# Fitting a nanobody to an iron-sulfur cluster assembly protein

A methionine flanked by two glycines lay on a strand of our target, an iron-sulfur cluster assembly accessory protein from a Betaproteobacteria bacterium. Several phenylalanines and a helix shared the site. Every structure and binding effect here was a model's prediction, and experiments might disagree.

The target: MITITQNAAERIRQSATESGMESPVLRVAAKPAADGTLEFGMGFDQERPGDTTVKLDGIVVVVAEPSREYVEGTRIDFVEMEPGDFRFIFAPAGEAGEP

The starting nanobody: QVQLVESGGGLVQAGGSLRLSCAASGATSSIQTVTWFRQAPGKEREFVAAVNRSIGSTTYLPSVKGRFTISRDNAKNTVYLQMSSLKPEDTAVYYCGGSKWLNPPLFDDYDYWGQGTQVTVSS

Predicted starting complex, target first:
């Protein structure tokens, strides 16, 4: 199961509003990188046949079949990496005290 | 419905500077990240720099970091690539791509592309 922190959910909803979207759909994707780590992406998209769909904190989230096993147990957060440098991160659920 | 138009390319001497522009028009709501790529003859397309339209985070190819700066002007729907200390190896056609991804470009899945602008750096 994917989870989204309150910080990330608020920023995602704000980004959708800034882009003029009334009913945004968030696509989450993951793939193996050449070094054996996982690369994650998320972006606004449309639901497509075969997607797994879940609603998290009021956000409709979709995951295509190739990504399902890789996104399992992932937490999406929005953090300040350095002063003024905010980024979305993808971490295993249960890391750093999140539910 | 989305159009991306590059401009600002040209011929410049080594050590010189150019500023490229990527102007977006149409229904731009689906563009969350703008990325500059370049392609020299006989080479594969190469990531240069990316900026997230909403949060402003940036990512650079290591070989251009410190010389190139990507920036945005959301009021004009335009992203700039300021290139300084140009070298002959920077010679390429530069393309801007727009993607739905909110985080920087680990994925090559871009929804929109411009036609490219030529940058030629002479010694």
């Amino acid at each position: 199961m994917i989870t989204i922190t309150q910080n990330a959910a608020e920023r995602i909803r704000q980004s959708a509003t800034e882009s003029g979207m009334e009913s945004p759909v968030l696509r989450v994707a993951a793939k193996p990188a050449a070094d054996g780590t996982l690369e994650f992406g998320m972006g606004f998209d449309q639901e497509r046949p075969g997607d797994t769909t879940v609603k998290l904190d009021g956000i409709v989230v979709v995951v295509a079949e190739p990504s399902r096993e890789y996104v399992e147990g992932t937490r999406i957060d929005f953090v300040e990496m350095e002063p003024g440098d905010f980024r979305f991160i993808f971490a295993p659920a249960g890391e750093a005290g999140e539910p | 419905q989305v159009q991306l138009v590059e401009s600002g390319g040209g011929l410049v001497q080594a050590g010189g500077s150019l500023r490229l522009s990527c102007a977006a028009s149409g229904a731009t709501s689906s563009i969350q990240t703008v990325t500059w790529f370049r392609q020299a003859p006989g080479k594969e397309r190469e990531f240069v720099a990316a900026v997230n339209r909403s949060i402003g985070s940036t990512t650079y190819l290591p070989s251009v970091k410190g010389r190139f700066t990507i920036s945005r002007d959301n009021a004009k729907n335009t992203v700039y690539l300021q290139m300084s200390s140009l070298k002959p190896e920077d010679t390429a056609v530069y393309y801007c791509g727009g993607s739905k991804w909110l985080n920087p470009p680990l994925f090559d899945d871009y929804d929109y592309w411009g036609q490219g602008t030529q940058v030629t750096v002479s010694s």

Numbering ran sequentially along each chain. The binder's CDR1 and CDR2 loops met the helix and nearby phenylalanines, while CDR3 lay along the strand carrying target M42.

## Step 1: I55L+L102M+Y110I

Binder I55 rested on target F78, and L102 on target M42, F44 and F88, while Y110 had no steady partner. According to the prediction, the variant bound better, so it became the running best.

L55 added target R11 and F88. M102 kept a backbone hydrogen bond to M42 and added G43, while I110 stayed free. Fuller hydrophobic packing probably helped.

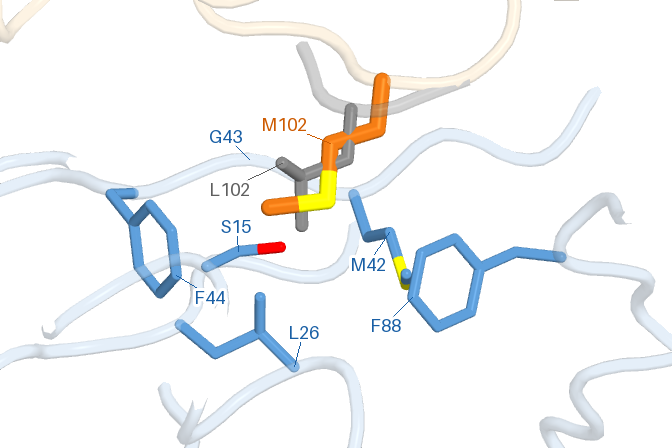
L102M near target M42, G43, F44 and F88, with the old side chain gray, the new orange and the target blue. Throughout, dashed lines are the polar contacts of just the one model drawn; the text counts only contacts that most of the models share.

## Step 2: L55I+M102I+L106P

Binder L55 and M102 held those hydrophobic contacts, and L106 grazed target E39. Engagement likely faded, and the running best stayed.

P106 packed against E39, but I55 lost F78, I102 lost its packing on M42, and binder S54 lost its hydrogen bonds. Isoleucine's branching near the backbone may have limited its reach.

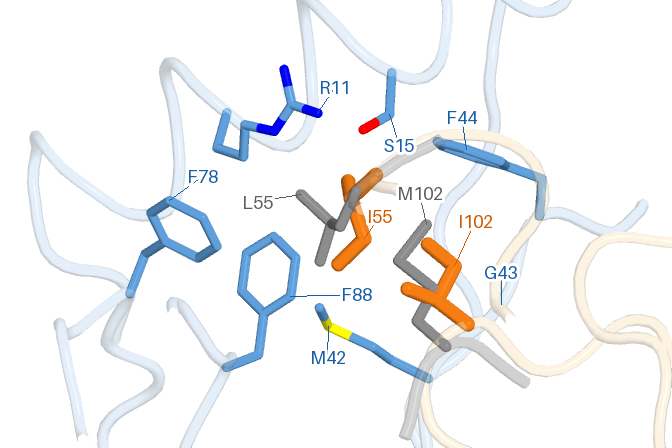
M102I and L55I near target M42, F78 and F88.

## Step 3: L55Y+N103S+F107T

Binder L55 touched target F78 and F88, N103 hydrogen-bonded to target F40's backbone, and F107 covered target residues 29–31 and 39–41. With these swaps, the binder ended up far weaker in the model.

No reliable pose emerged, leaving any of the three possibly responsible.

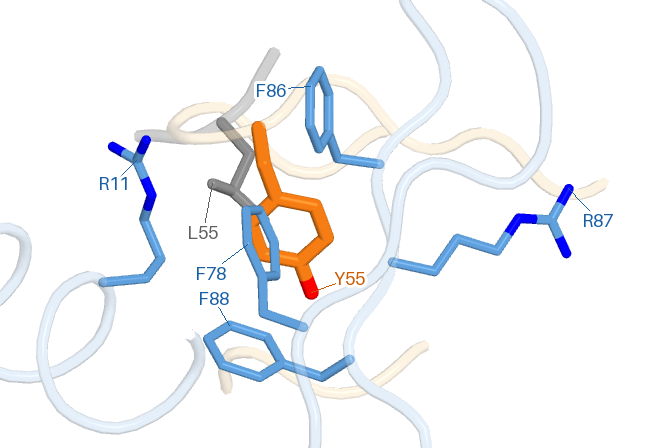
L55Y near target R11, F78 and F88.

## Step 4: S57F+W101M+L106F

Binder W101 lay across target R27, A29 and G41–G43, while S57 brushed target D85–R87 and L106 brushed E39. The predicted interface was far worse than the running best's.

The model could not place the binder confidently. Glycines leave backbone exposed, which a flat ring may cover better than methionine.

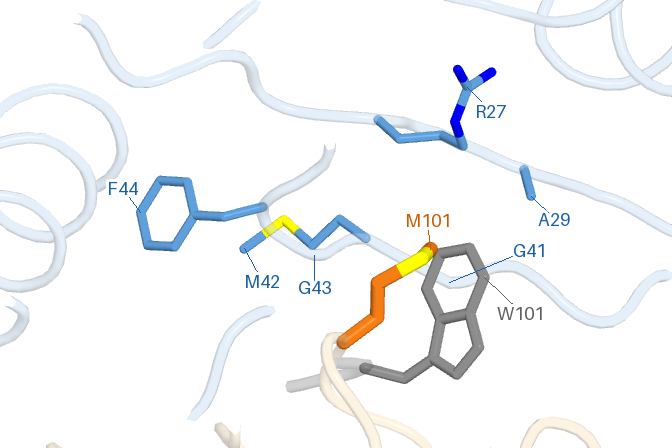
W101M, overlaid on the earlier pose, near target G41–G43.

## Step 5: L55S+S57V+W101L

Binder L55 leaned on target phenylalanines, S57 skimmed target F86, and W101 covered the glycines. Under these mutations, predicted affinity fell steeply.

The pose was uncertain, perhaps because two hydrophobic contacts shrank together.

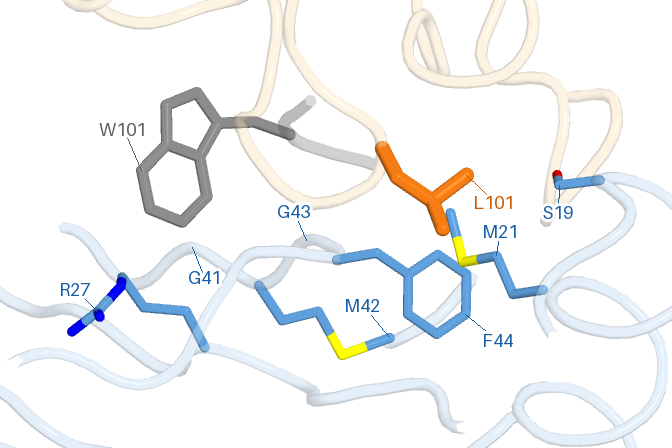
W101L, overlaid on the earlier pose, near target R27 and G41–G43.

## Step 6: L55H+L106V+F107L

Binder L55 met target R11, F78 and F88, while L106 and F107 bordered target E39. The prediction had this variant binding far worse.

It found no dependable pose. Polar histidine may have suited the phenylalanines poorly.

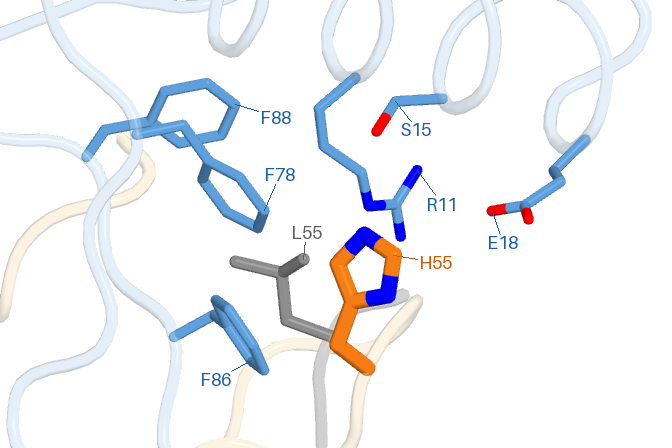
L55H, overlaid on the earlier pose, near target F78 and F88.

## Step 7: S54I+L106V+D109G

Binder S54 hydrogen-bonded to target R11 and E18, D109 formed a salt bridge with target K31, and L106 grazed E39. Engagement likely faded sharply.

Placement was unreliable. Neither new side chain at 54 or 109 could offer those polar links, a possible cause.

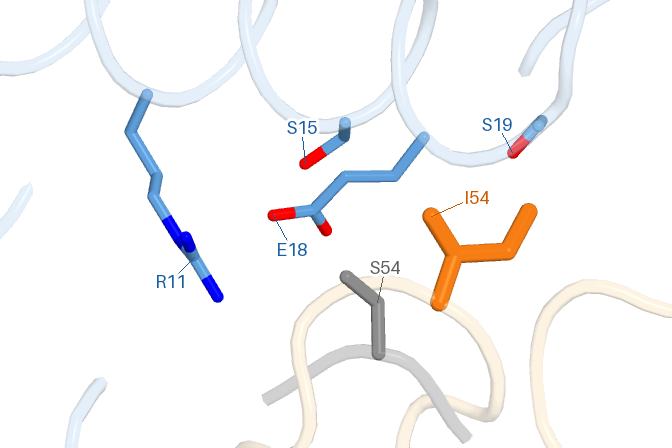
S54I near target R11, S15 and E18.

## Step 8: T59E+M102I+N103K

Binder T59 hydrogen-bonded to target R87, while M102 and N103 bonded to the target's backbone at M42 and F40. These swaps left a much weaker predicted binder.

No convincing pose appeared. Lysine may have been too long to replace asparagine beside the strand.

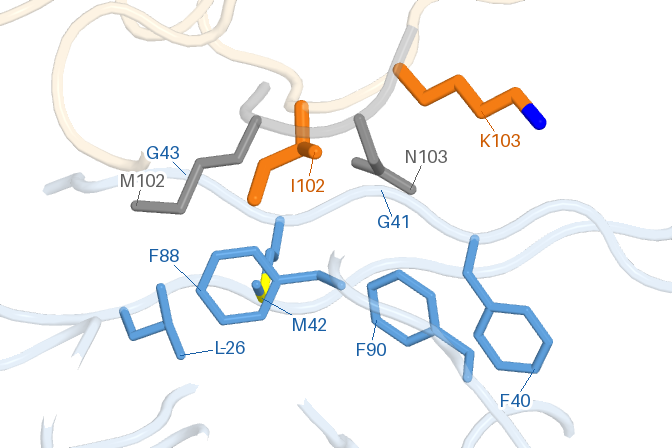
M102I and N103K near target F40, M42 and F88.

## Step 9: S57W+F107Q+D109Q

Binder S57 sat lightly by target F86, F107 spanned target A29–K31 and E39–G41, and D109 paired with K31. The modelled interface was much poorer.

Its geometry was unresolved. Tryptophan might have crowded the small serine's space.

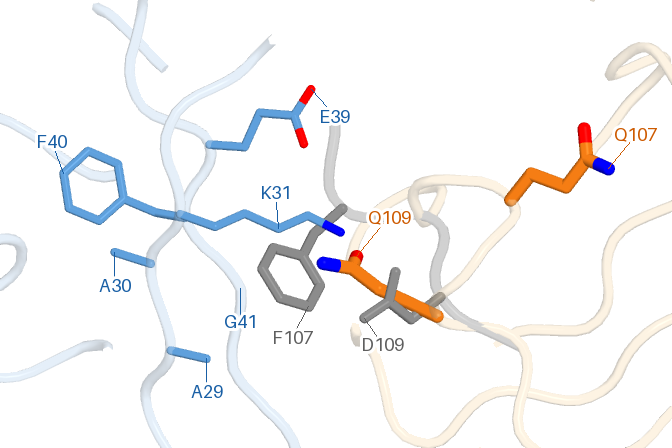
F107Q and D109Q, overlaid on the earlier pose, near target K31 and E39.

## Step 10: S29E+T59A+N103R

Binder S29 brushed target S19 and M21, while T59 and N103 bonded to target R87 and F40. Computed affinity moved far downward.

The model settled on no pose, possibly because both hydrogen bonds were disturbed.

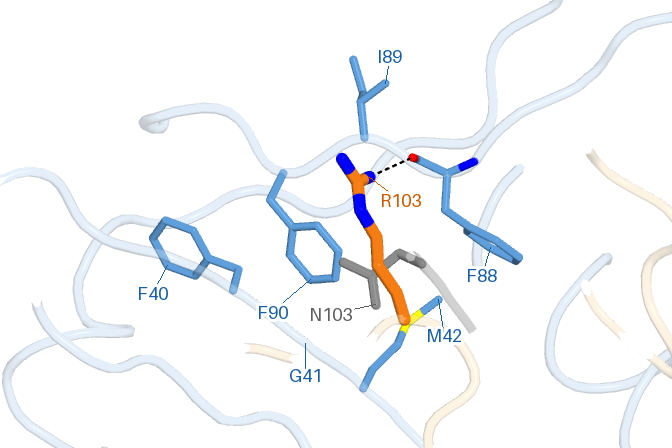
N103R near target F40, F88 and F90.

## Step 11: S29L+L106P+F107E

Binder S29 and L106 made only glancing contacts, with target S19, M21 and E39, while F107 packed broadly around target K31 and F40. According to the prediction, the variant bound far better, and it became the running best.

L29 still only grazed the target, and P106 and E107 had no steady partners. Elsewhere, binder Q32 and S54 gained hydrogen bonds to target S15, as S54 released R11 and E18. Binder N103 now lay against target R87 and F88. The binder apparently settled differently, though the mutated residues' own contacts did not explain the gain.

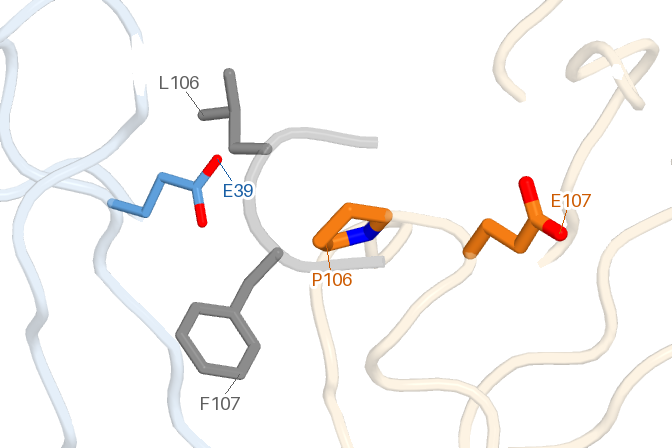
F107E and L106P near target E39, with the old binder overlaid on the new pose.

## Step 12: L55G+T59D+N103Q

Binder L55 now packed against target Q14, S15, F78 and F88. T59 bonded to target D85 and R87, and N103 to F88's backbone. Engagement likely dropped away sharply.

No trustworthy pose remained. Glycine removed a hydrophobic side chain, and aspartate may have repelled D85.

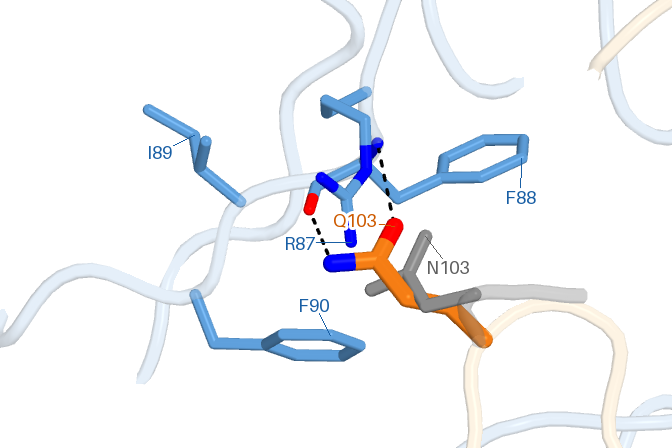
N103Q near target R87, F88 and F90.

## Step 13: S54Q+T58H+D109W

Binder S54 bonded to target S15 and S19, T58's backbone to target G84, and D109 paired with K31. With these swaps, predicted binding was about the same, and the running best stayed.

Q54 kept both serine partners, H58 made a backbone hydrogen bond with R87, and W109 traded the salt bridge for packing on target A29–K31 and F40. Binder Q32 lost its contacts, so gains and losses perhaps cancelled.

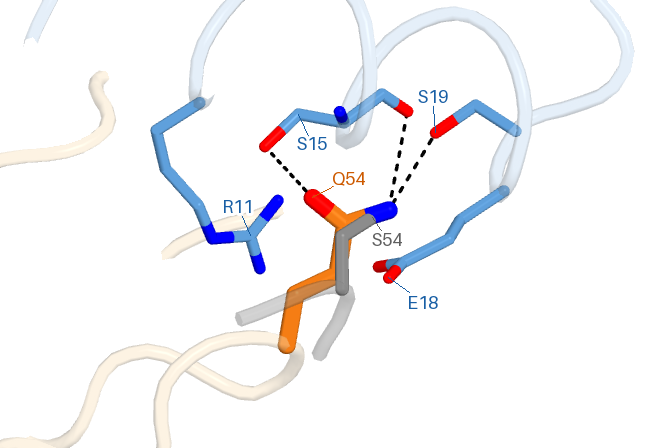
S54Q near target S15 and S19.

## Step 14: L55M+T58R+P104D

Binder L55 sat between the target's helix and phenylalanines, T58 bonded to target G84, and P104 rested on target R87. The predicted interface was far worse.

Its pose was doubtful. Losing proline may have loosened CDR3.

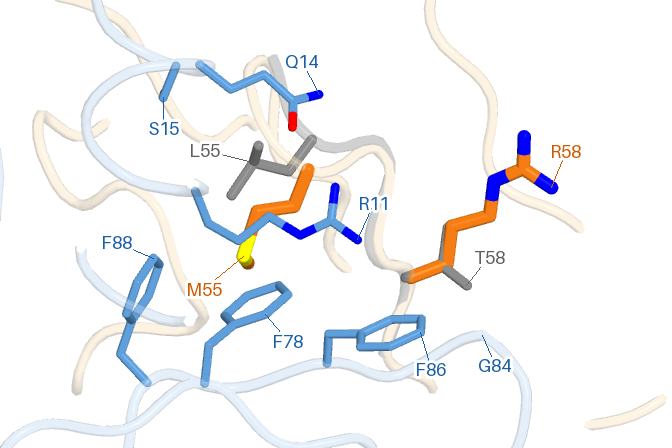
L55M and T58R, overlaid on the earlier pose, near target F78, G84 and F88.

## Step 15: S57I+M102I+N103W

Binder S57 and N103 bonded to the backbone of target F86 and F88, and M102 packed against target M42, F44 and F88. Expected affinity plunged.

The binder could not be placed reliably. Bulky groups probably fitted poorly where small polar ones had met backbone.

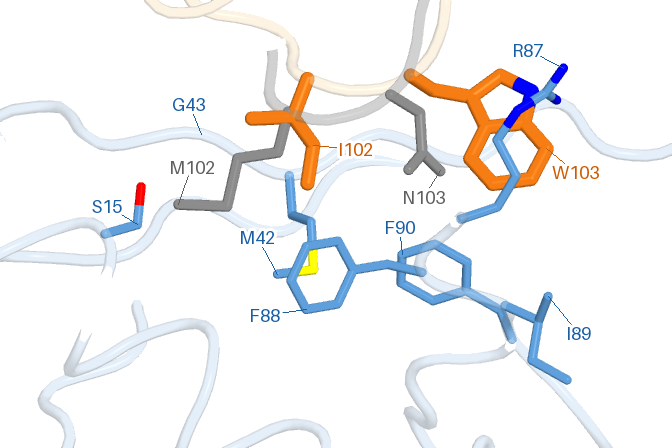
M102I and N103W, overlaid on the earlier pose, near target M42 and F88.

## Step 16: Q32N+L55V+M102E

Binder Q32 bonded to target S15 and S19 and touched F44, while L55 and M102 shared target F88. The model predicted far worse binding.

No firm pose emerged. Two side chains shortened, and burying glutamate among phenylalanines was probably costly.

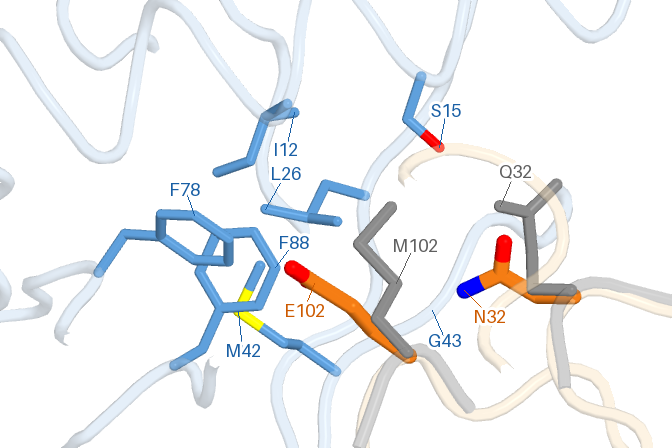
M102E and Q32N, overlaid on the earlier pose, near target S15, M42 and F88.

## Step 17: Q32L+L55H+N103M

Binder Q32 and N103 hydrogen-bonded to the target's helix and strand, and L55 touched target F78 and F88. Engagement likely weakened greatly.

The arrangement was uncertain, perhaps because both bonding amides were gone.

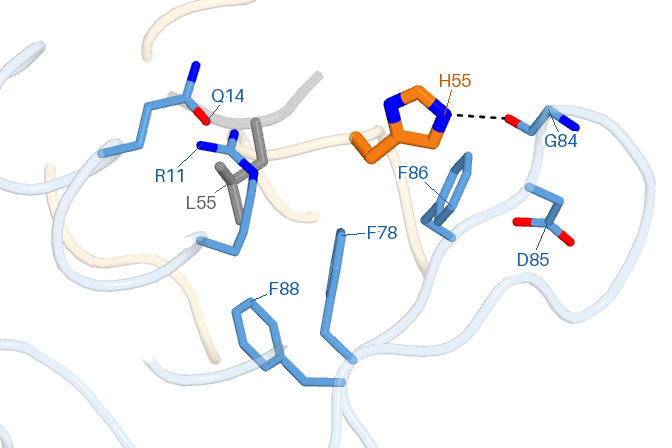
L55H near target Q14, F78 and F88.

## Step 18: L29Y+T59E+W101Q

Binder L29 skimmed target S19 and M21, T59 bonded to target D85 and R87, and W101 covered target A29, G41 and M42. These swaps produced a far weaker predicted binder.

Y29 remained peripheral and E59 formed a salt bridge with R87, but Q101 merely brushed the strand. Binder Q32, S54 and L55 each lost a link to S15. The new charge pair apparently could not offset those losses.

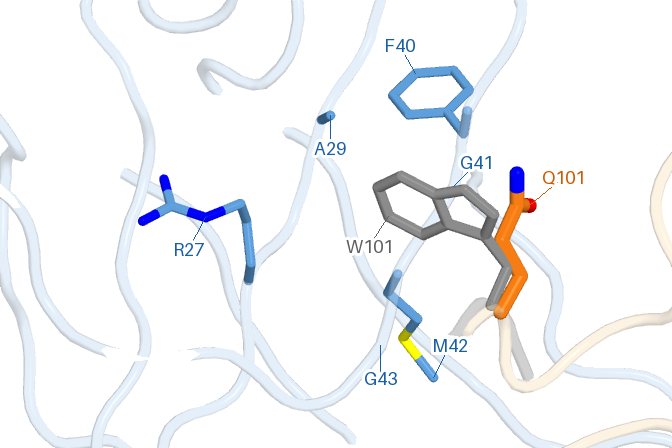
W101Q near target A29, G41 and M42.

## What the predictions favored

The overall best came from step 11 and carried S29L+I55L+L102M+L106P+F107E+Y110I. It was predicted to bind far better than the start, with a moderately confident interface.

The final nanobody: QVQLVESGGGLVQAGGSLRLSCAASGATLSIQTVTWFRQAPGKEREFVAAVNRSLGSTTYLPSVKGRFTISRDNAKNTVYLQMSSLKPEDTAVYYCGGSKWMNPPPEDDIDYWGQGTQVTVSS

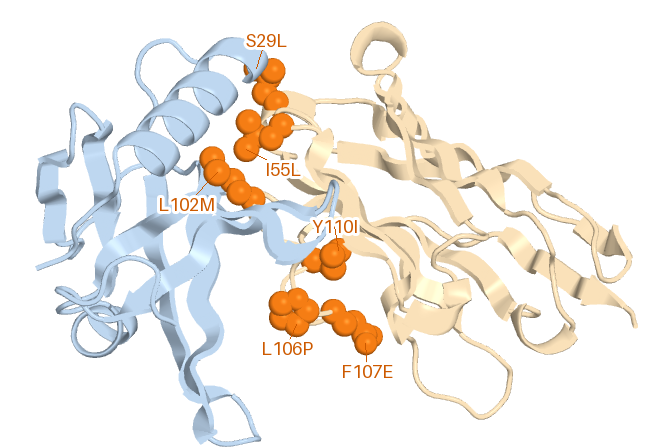
The final complex, with the target pale blue, the binder pale orange and the mutated side chains as orange spheres.

Mutations always came in threes, so each positional preference was an inference. The predictions favored a hydrophobic core: binder L55 against target F78 and F88, M102 against target M42, F44 and F88, and W101's ring across target G41 and M42.

Around that core, they favored polar side chains: glutamine at binder 32 and serine or glutamine at 54 for target S15 and S19, and compact S57, T59 and N103 along target D85–F88. Target K31 accepted aspartate or tryptophan at binder 109, while 106, 107 and 110 needed no steady contact.

They disfavored designs that gave up the ring at 101, put polar or tiny residues at 55, put isoleucine or a charge at 102, enlarged 57, or replaced the asparagine at 103.